The target was a bacterial DUF3224 domain-containing protein.

Target sequence: MLGEMISEGKGKISALRVLPSEGMGPRMEVSFQGSGKLLGQEVTEVGTYISTLMPNGVLNGSGQGLVTTKSGEVATWTGTGVGRPTGRGMAASWRGSICYQTTSQSLSGLNKIAGIFEHEVDENGNTTEKLWEWK

Starting minibinder: SEDDAEFDRLRRELVPELERLAEEFERSGDPAAVQHRAFALAQRRVKERFGGRLSRMKAIRYAFSILFDFVEIAKRR

The predicted pose of the binder on its target:
């Protein structure tokens, strides 16, 4: 069951690196940075994921990141998902799961939830994301 | 932009070659290898058309655009 939205934000791809494929389709390391809200608090974020083109034309992704509140509290996350190319460049529509870890008291609710996300990348590398609790 | 218009011309020019690669992809026992050939073609043609006047990030984005053109062509077959 899909719960409440726990995060909403926007950002931009900040770096791209082509990786060795080692028997897989083309692979790329993508870093992004952004800002938004997490459990109602203003946050900034940096994240990095690896995107692999699968034989069926779907992108598989796996990544991690760091979210920081205005007061300096920190949460880390890991995530995995699938992406569908939607236009030129890096444009793609991603769906997946995300889990957090934090020692922050104000964000501690994140430690007990599994999240699901929507992550959209446009042709210019601008990103938007929305996260919900999976209840 | 002026680069984007030139790139759109390059993309159109590549369609026949991408269609030939998509035919190989259909028959291939190593589809990842064909995907890499499509990406290598994309990188080569972007470099030939634009030389060194694109930033590294923009050149990579253009090359991935062509790779995704290949993916779409292969999917429609």
């Amino acid at each position: 069951m899909l719960g409440e939205m726990i995060s909403e934000g926007k950002g931009k791809i900040s770096a791209l690196r082509v990786l060795p494929s080692e028997g897989m389709g083309p692979r790329m390391e993508v870093s992004f940075q952004g800002s938004g809200k997490l459990l109602g608090q203003e946050v900034t974020e940096v994240g990095t994921y690896i995107s692999t083109l699968m034989p069926n034309g779907v992108l598989n992704g796996s990544g991690q990141g760091l979210v920081t509140t205005k007061s300096g509290e920190v949460a880390t996350w890991t995530g995995t998902g699938v992406g569908r190319p939607t236009g030129r460049g890096m444009a793609a529509s991603w769906r997946g799961s995300i889990c957090y870890q934090t020692t922050s008291q104000s964000l501690s609710g994140l430690n007990k939830i599994a999240g699901i996300f929507e992550h959209e990348v446009d042709e210019n590398g601008n990103t938007t994301e929305k996260l919900w609790e999976w209840k | 932009s002026e680069d984007d218009a030139e790139f759109d011309r390059l993309r159109r020019e590549l369609v026949p070659e991408l269609e030939r690669l998509a035919e190989e992809f259909e028959r291939s026992g190593d589809p990842a290898a064909v995907q890499h050939r499509a990406f290598a073609l994309a990188q080569r043609r972007v470099k030939e058309r634009f030389g060194g006047r694109l930033s590294r990030m923009k050149a990579i984005r253009y090359a991935f655009s062509i790779l995704f053109d290949f993916v779409e062509i292969a999917k429609r077959r």

Every structure and outcome here came from computation, and none was measured in an experiment.

## Mutant 1: L67→F

We begin in the binder's third helix, where L67 rested against target P26 and L53. With phenylalanine there, predicted affinity fell sharply. The mutant could not be placed reliably on the target, so we can only suspect that the rigid ring was too bulky for the space. Leucine stayed.

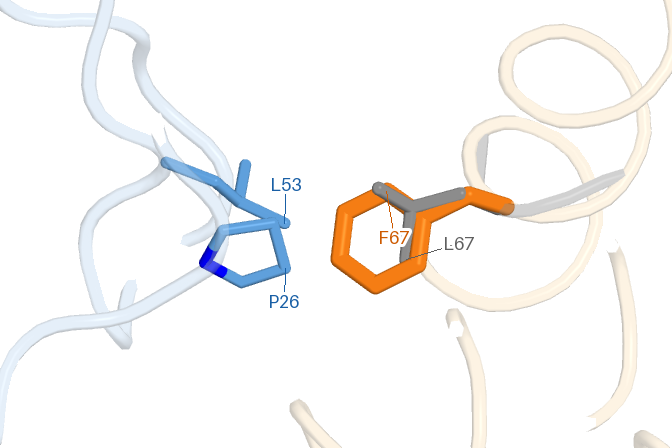
L67→F overlaid on the earlier pose, with the old side chain gray, the new one orange, and target P26 and L53 blue. In every panel, a dashed line is a polar contact in that particular model; the text counts only contacts that most of the models share.

## Mutant 2: H36→N

In the second helix, binder H36 touched target S21, G25 and P26, and hydrogen-bonded to S21 and the M24 backbone. Asparagine made a far better predicted binder, which became the working design. N36 kept the M24 bond and the G25 and P26 contacts but gave up S21, while binder R61 left target N124. Perhaps the compact amide fitted this target loop more comfortably than a ring.

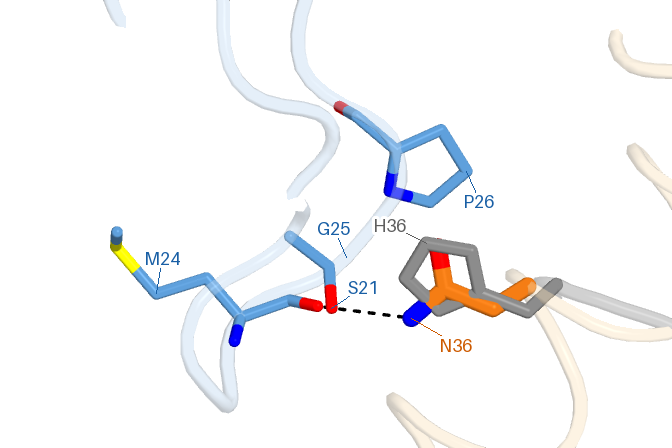
H36→N beside target S21, M24, G25 and P26.

## Mutant 3: F25→H

Over in the first helix, binder F25 only grazed target P55. Histidine underperformed in silico and was dropped. It grazed the same proline, and binder Q35 even gained a hydrogen bond to that proline's backbone, so the contacts did not explain the decline.

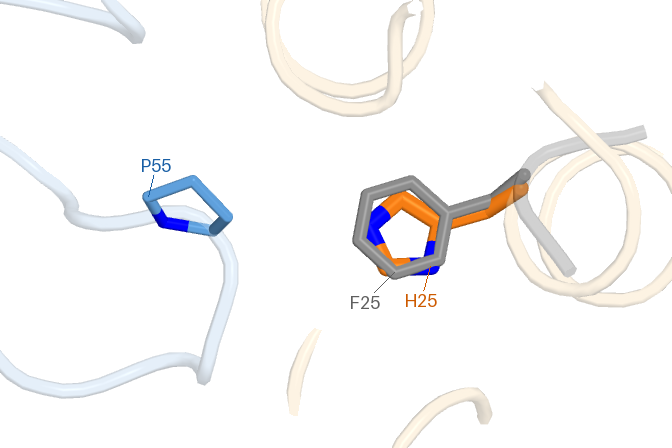
F25→H near target P55.

## Mutant 4: G29→D

G29 sat in a binder loop, without lasting contact with the target. Aspartate left predicted affinity about the same, and glycine remained. The new side chain found no steady partner either, which probably made its charge unimportant.

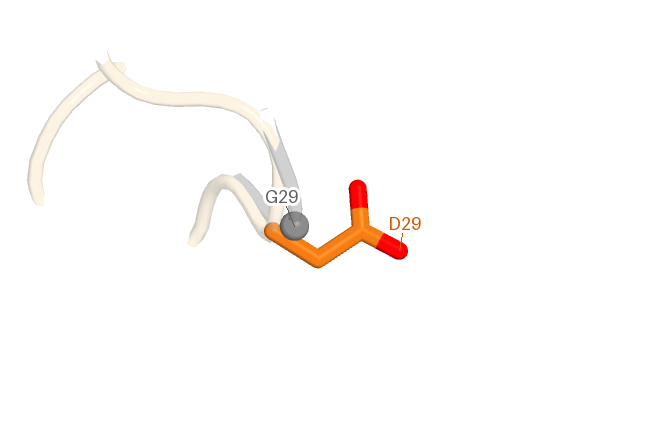
G29→D, with no target residue near enough to draw.

## Mutant 5: S65→A

Back in the third helix, binder S65 lay against target R88 and hydrogen-bonded to the G89 backbone. Predicted affinity rose with alanine, and the change was carried forward. A65 nestled against target G89. Binder R61 and F68 picked up target M90 as binder F64 released it, and binder D8 lost its salt bridge to target R88. Nonpolar packing along this loop may have been worth more than the polar links it replaced.

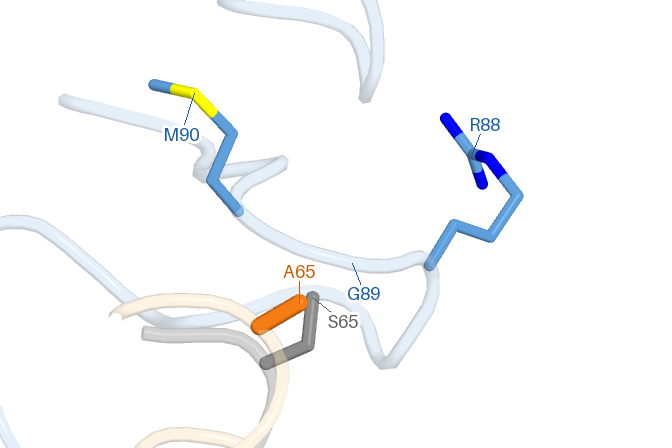
S65→A with target R88, G89 and M90.

## Mutant 6: N36→Q

Recall that binder N36 bonded to the backbone of target M24 and touched G25 and P26. What about the same amide, one carbon farther out? Predicted affinity was much lower, so asparagine stayed. Q36 held no steady contact, the binder shifted, and its V71 lost target G57. The backbone bond apparently depended on reach as well as chemistry.

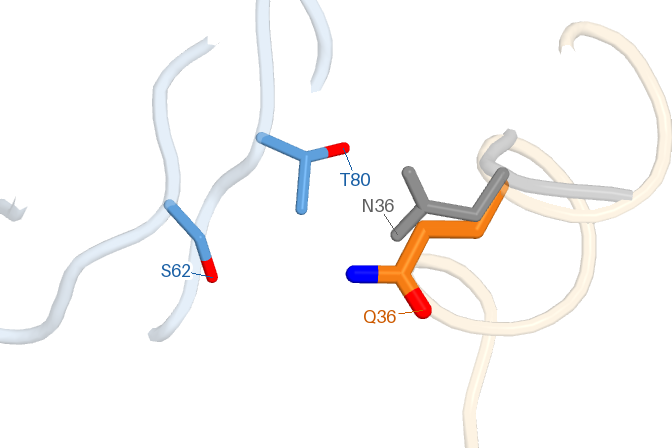
N36→Q, with the old binder overlaid on the new pose and target S62 and T80 drawn.

## Mutant 7: N36→R

Here a long, positively charged arginine replaced the same binder asparagine beside target M24, G25 and P26. This was a far poorer predicted binder and was discarded. No trustworthy pose emerged, but together with histidine and glutamine, it suggested that the site preferred a short side chain.

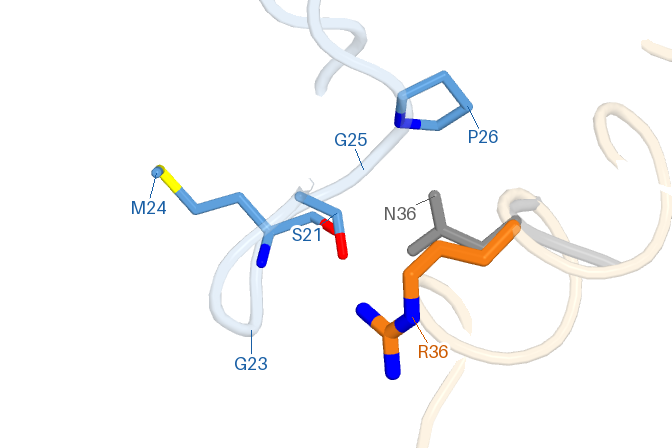
N36→R overlaid on the earlier pose, beside target S21 and G23 through P26.

## Mutant 8: Q43→N

Q43, in the binder's second helix, merely brushed target V18. Shortening it to asparagine was expected to hurt greatly, and glutamine was retained. N43 had no stable partner, and the helix's contacts rearranged: binder A32 lost target M24, binder N36 lost target G25, and binder Q35 moved its hydrogen bond from the backbone of target M54 to that of L53. Binder D8 and A65 engaged target R88, apparently too little to offset that disturbance.

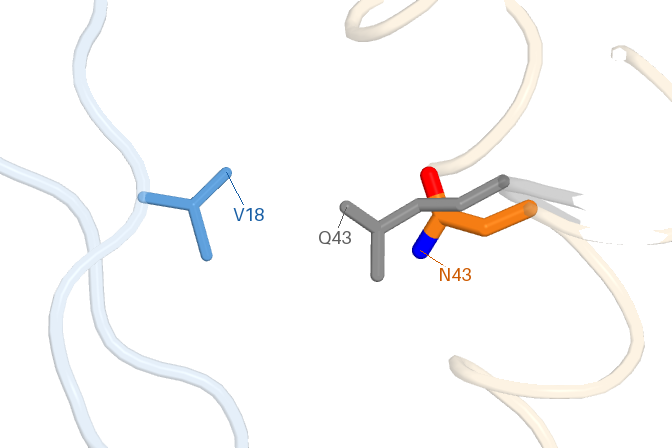
Q43→N near target V18.

## Mutant 9: F68→W

On the third helix, binder F68 sat against a hydrophobic patch of target L59, P85 and M90. Tryptophan underperformed badly in silico and was set aside. It traded M90 for target L53 and bonded to the G89 backbone. Binder D8 and F64 gained contacts, but binder R61, A65 and V71 lost target M90, G89 and G57, respectively. The larger ring probably crowded its neighbours out.

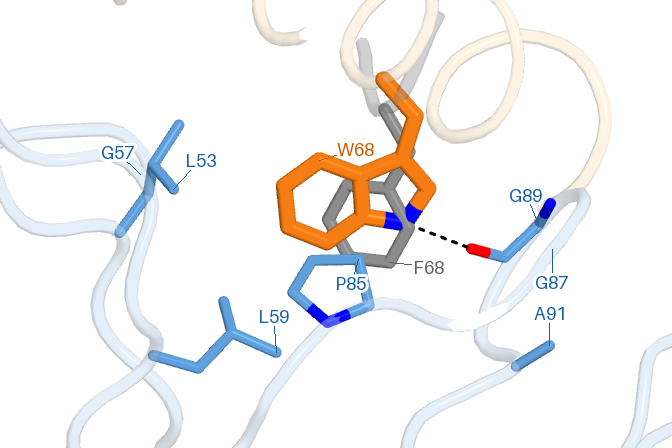
F68→W among target residues including L53, L59, P85 and G89.

## Mutant 10: F64→W

One helical turn away, binder F64 leaned on target M28. With tryptophan, predicted affinity was higher, and this became the working design. W64 kept M28 and reached target P26, while binder I60 gained target M28 and binder R61 gained target L16. The broader ring seemed to cover this nonpolar surface more fully.

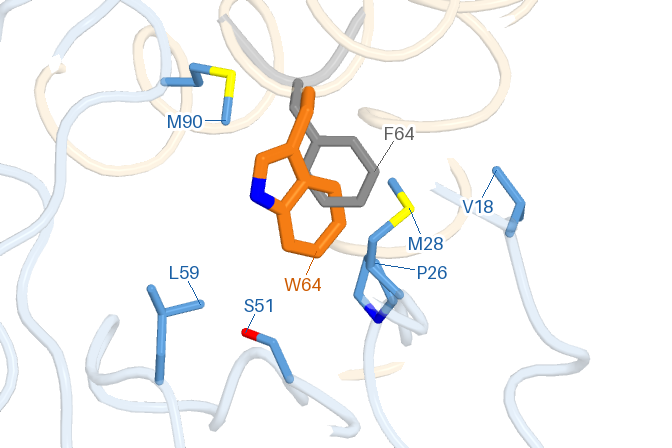
F64→W among target residues including V18, P26, M28 and M90.

## Mutant 11: F68→P

Now proline replaced binder F68 over target L59, P85 and M90. Predicted affinity fell steeply, so phenylalanine stayed. P68 retained only P85, and binder A65 and V71 lost target G89 and L53, respectively. New contacts elsewhere, with target R27 and R88, did not compensate. Proline likely left the patch underfilled and, lacking a backbone NH, may have distorted the helix.

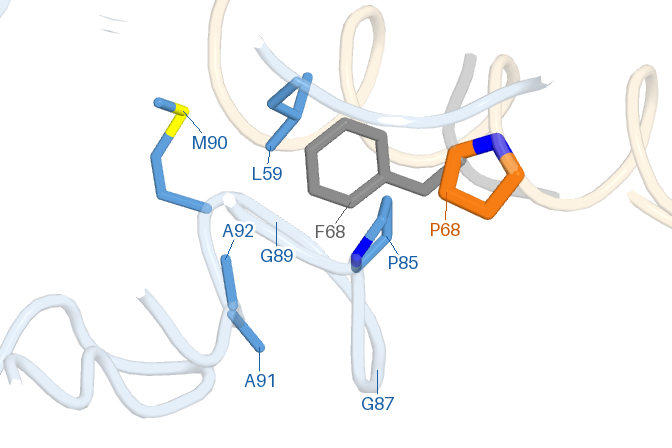
F68→P with target residues including L59, P85, G89 and M90.

## Mutant 12: Q43→F

We return to binder Q43 and its faint touch on target V18. Phenylalanine gave a much poorer predicted binder and was rejected. The ring made no lasting contact, the pose moved, and binder I60 lost target M28. Since a shorter amide had also hurt, glutamine may have helped seat the helix, though its own contacts did not show how.

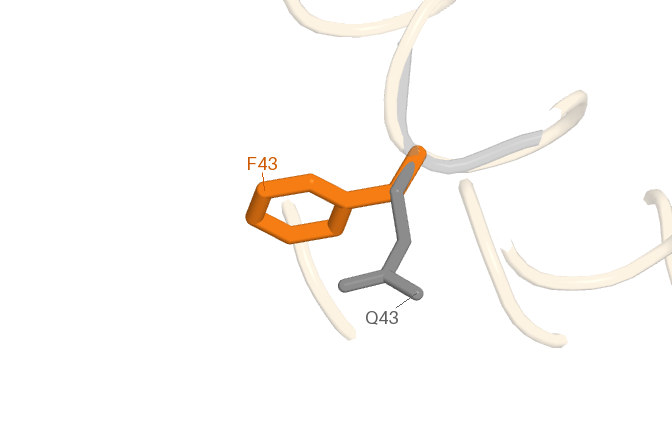
Q43→F, with the old binder overlaid on the new pose and no target residue close enough to show.

## Mutant 13: R61→K

R61, in the binder's third helix, lay across target L16 and M90. Lysine performed comparably in silico, and the working design kept arginine. K61 preserved both contacts and added a hydrogen bond to the backbone of target N124. Perhaps the long hydrocarbon stem, which both residues offered, mattered more than the tip.

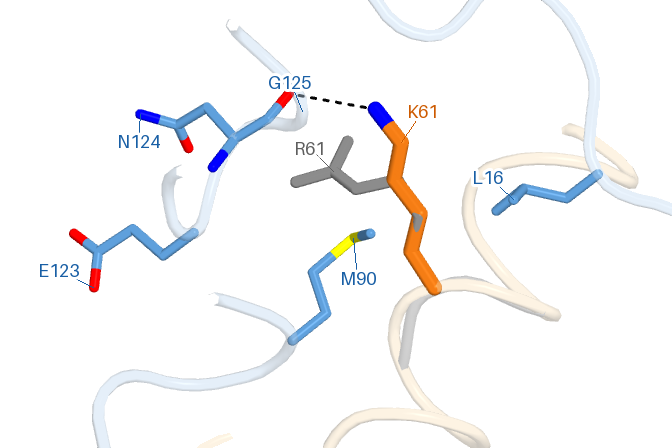
R61→K with target L16, M90, E123, N124 and G125.

## Mutant 14: M57→F

Earlier in that helix, binder M57 ran along target strand residues S14, A15 and L16. Predicted affinity was essentially unchanged with phenylalanine, which was not adopted. F57 exchanged S14 for target I13 and kept the others, suggesting that either hydrophobic shape could cover this strand.

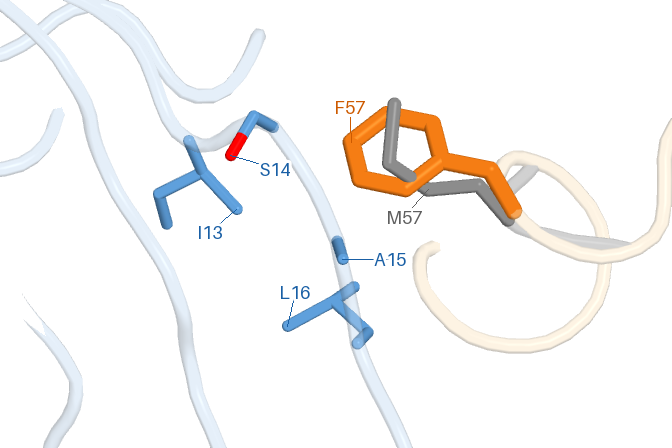
M57→F along target I13, S14, A15 and L16.

## Mutant 15: W64→Q

Binder W64 covered target P26 and M28. Swapping in glutamine sent predicted affinity far lower, and tryptophan held its place. There was no dependable pose to inspect, but the order of tryptophan, phenylalanine, then glutamine pointed to a need for broad nonpolar surface.

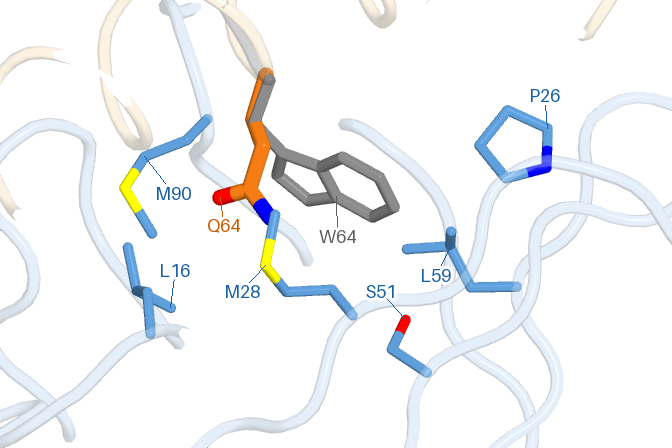
W64→Q overlaid on the earlier pose, among target residues including P26 and M28.

## Mutant 16: F25→M

Binder F25 still skimmed target P55. Methionine was expected neither to help nor to hurt, and phenylalanine remained. M25 had no steady target contact, binder Q35 gained a bond to the target P55 backbone, and binder M57 lost target L16. Given the histidine result, hydrophobic character may have counted more here than touching the target.

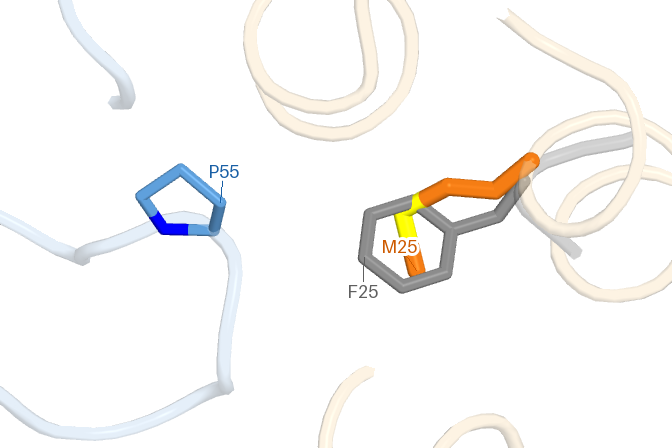
F25→M near target P55.

## What this target wanted

The best design carried H36→N/F64→W/S65→A. It was a far better predicted binder than the start, with a confidently modelled interface.

Final sequence: SEDDAEFDRLRRELVPELERLAEEFERSGDPAAVQNRAFALAQRRVKERFGGRLSRMKAIRYAWAILFDFVEIAKRR

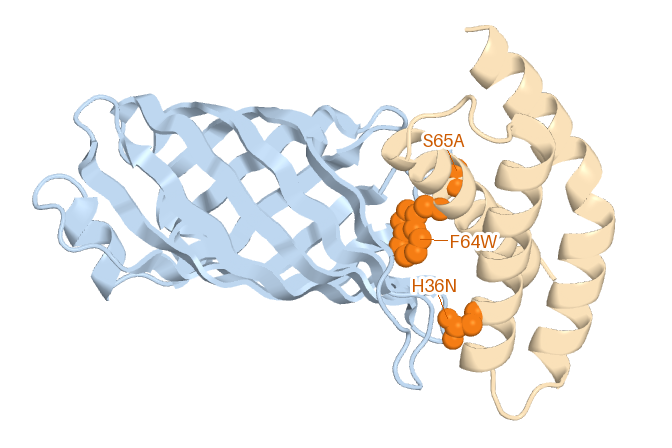
The final complex, with the target pale blue, the binder pale orange, and the side chains from H36→N/F64→W/S65→A as orange spheres.

So what should we take away? The predictions favored a largely hydrophobic face on the binder's second and third helices, with amides bonding to the target's backbone. On the second helix, the short N36 bonded to target M24 and Q35 to target M54, while binder P31, A32 and F39 supplied packing. Glutamine was preferred at binder position 43 despite its faint contact.

On the third helix, they favored sizes matched to each site: tryptophan at 64 over target P26 and M28, alanine at 65 against target G89, leucine at 67 on target P26 and L53, and phenylalanine at 68 on target L59, P85 and M90. Binder I60 and V71, never varied, extended that face. There was latitude for methionine or phenylalanine at 57, and arginine or lysine at 61.

The predictions argued against larger side chains at binder positions 36, 67 and 68, proline at 68, glutamine at 64, histidine at 25, and asparagine or phenylalanine at 43. Overall, they seemed to reward a close fit more than an extra hydrogen bond or salt bridge.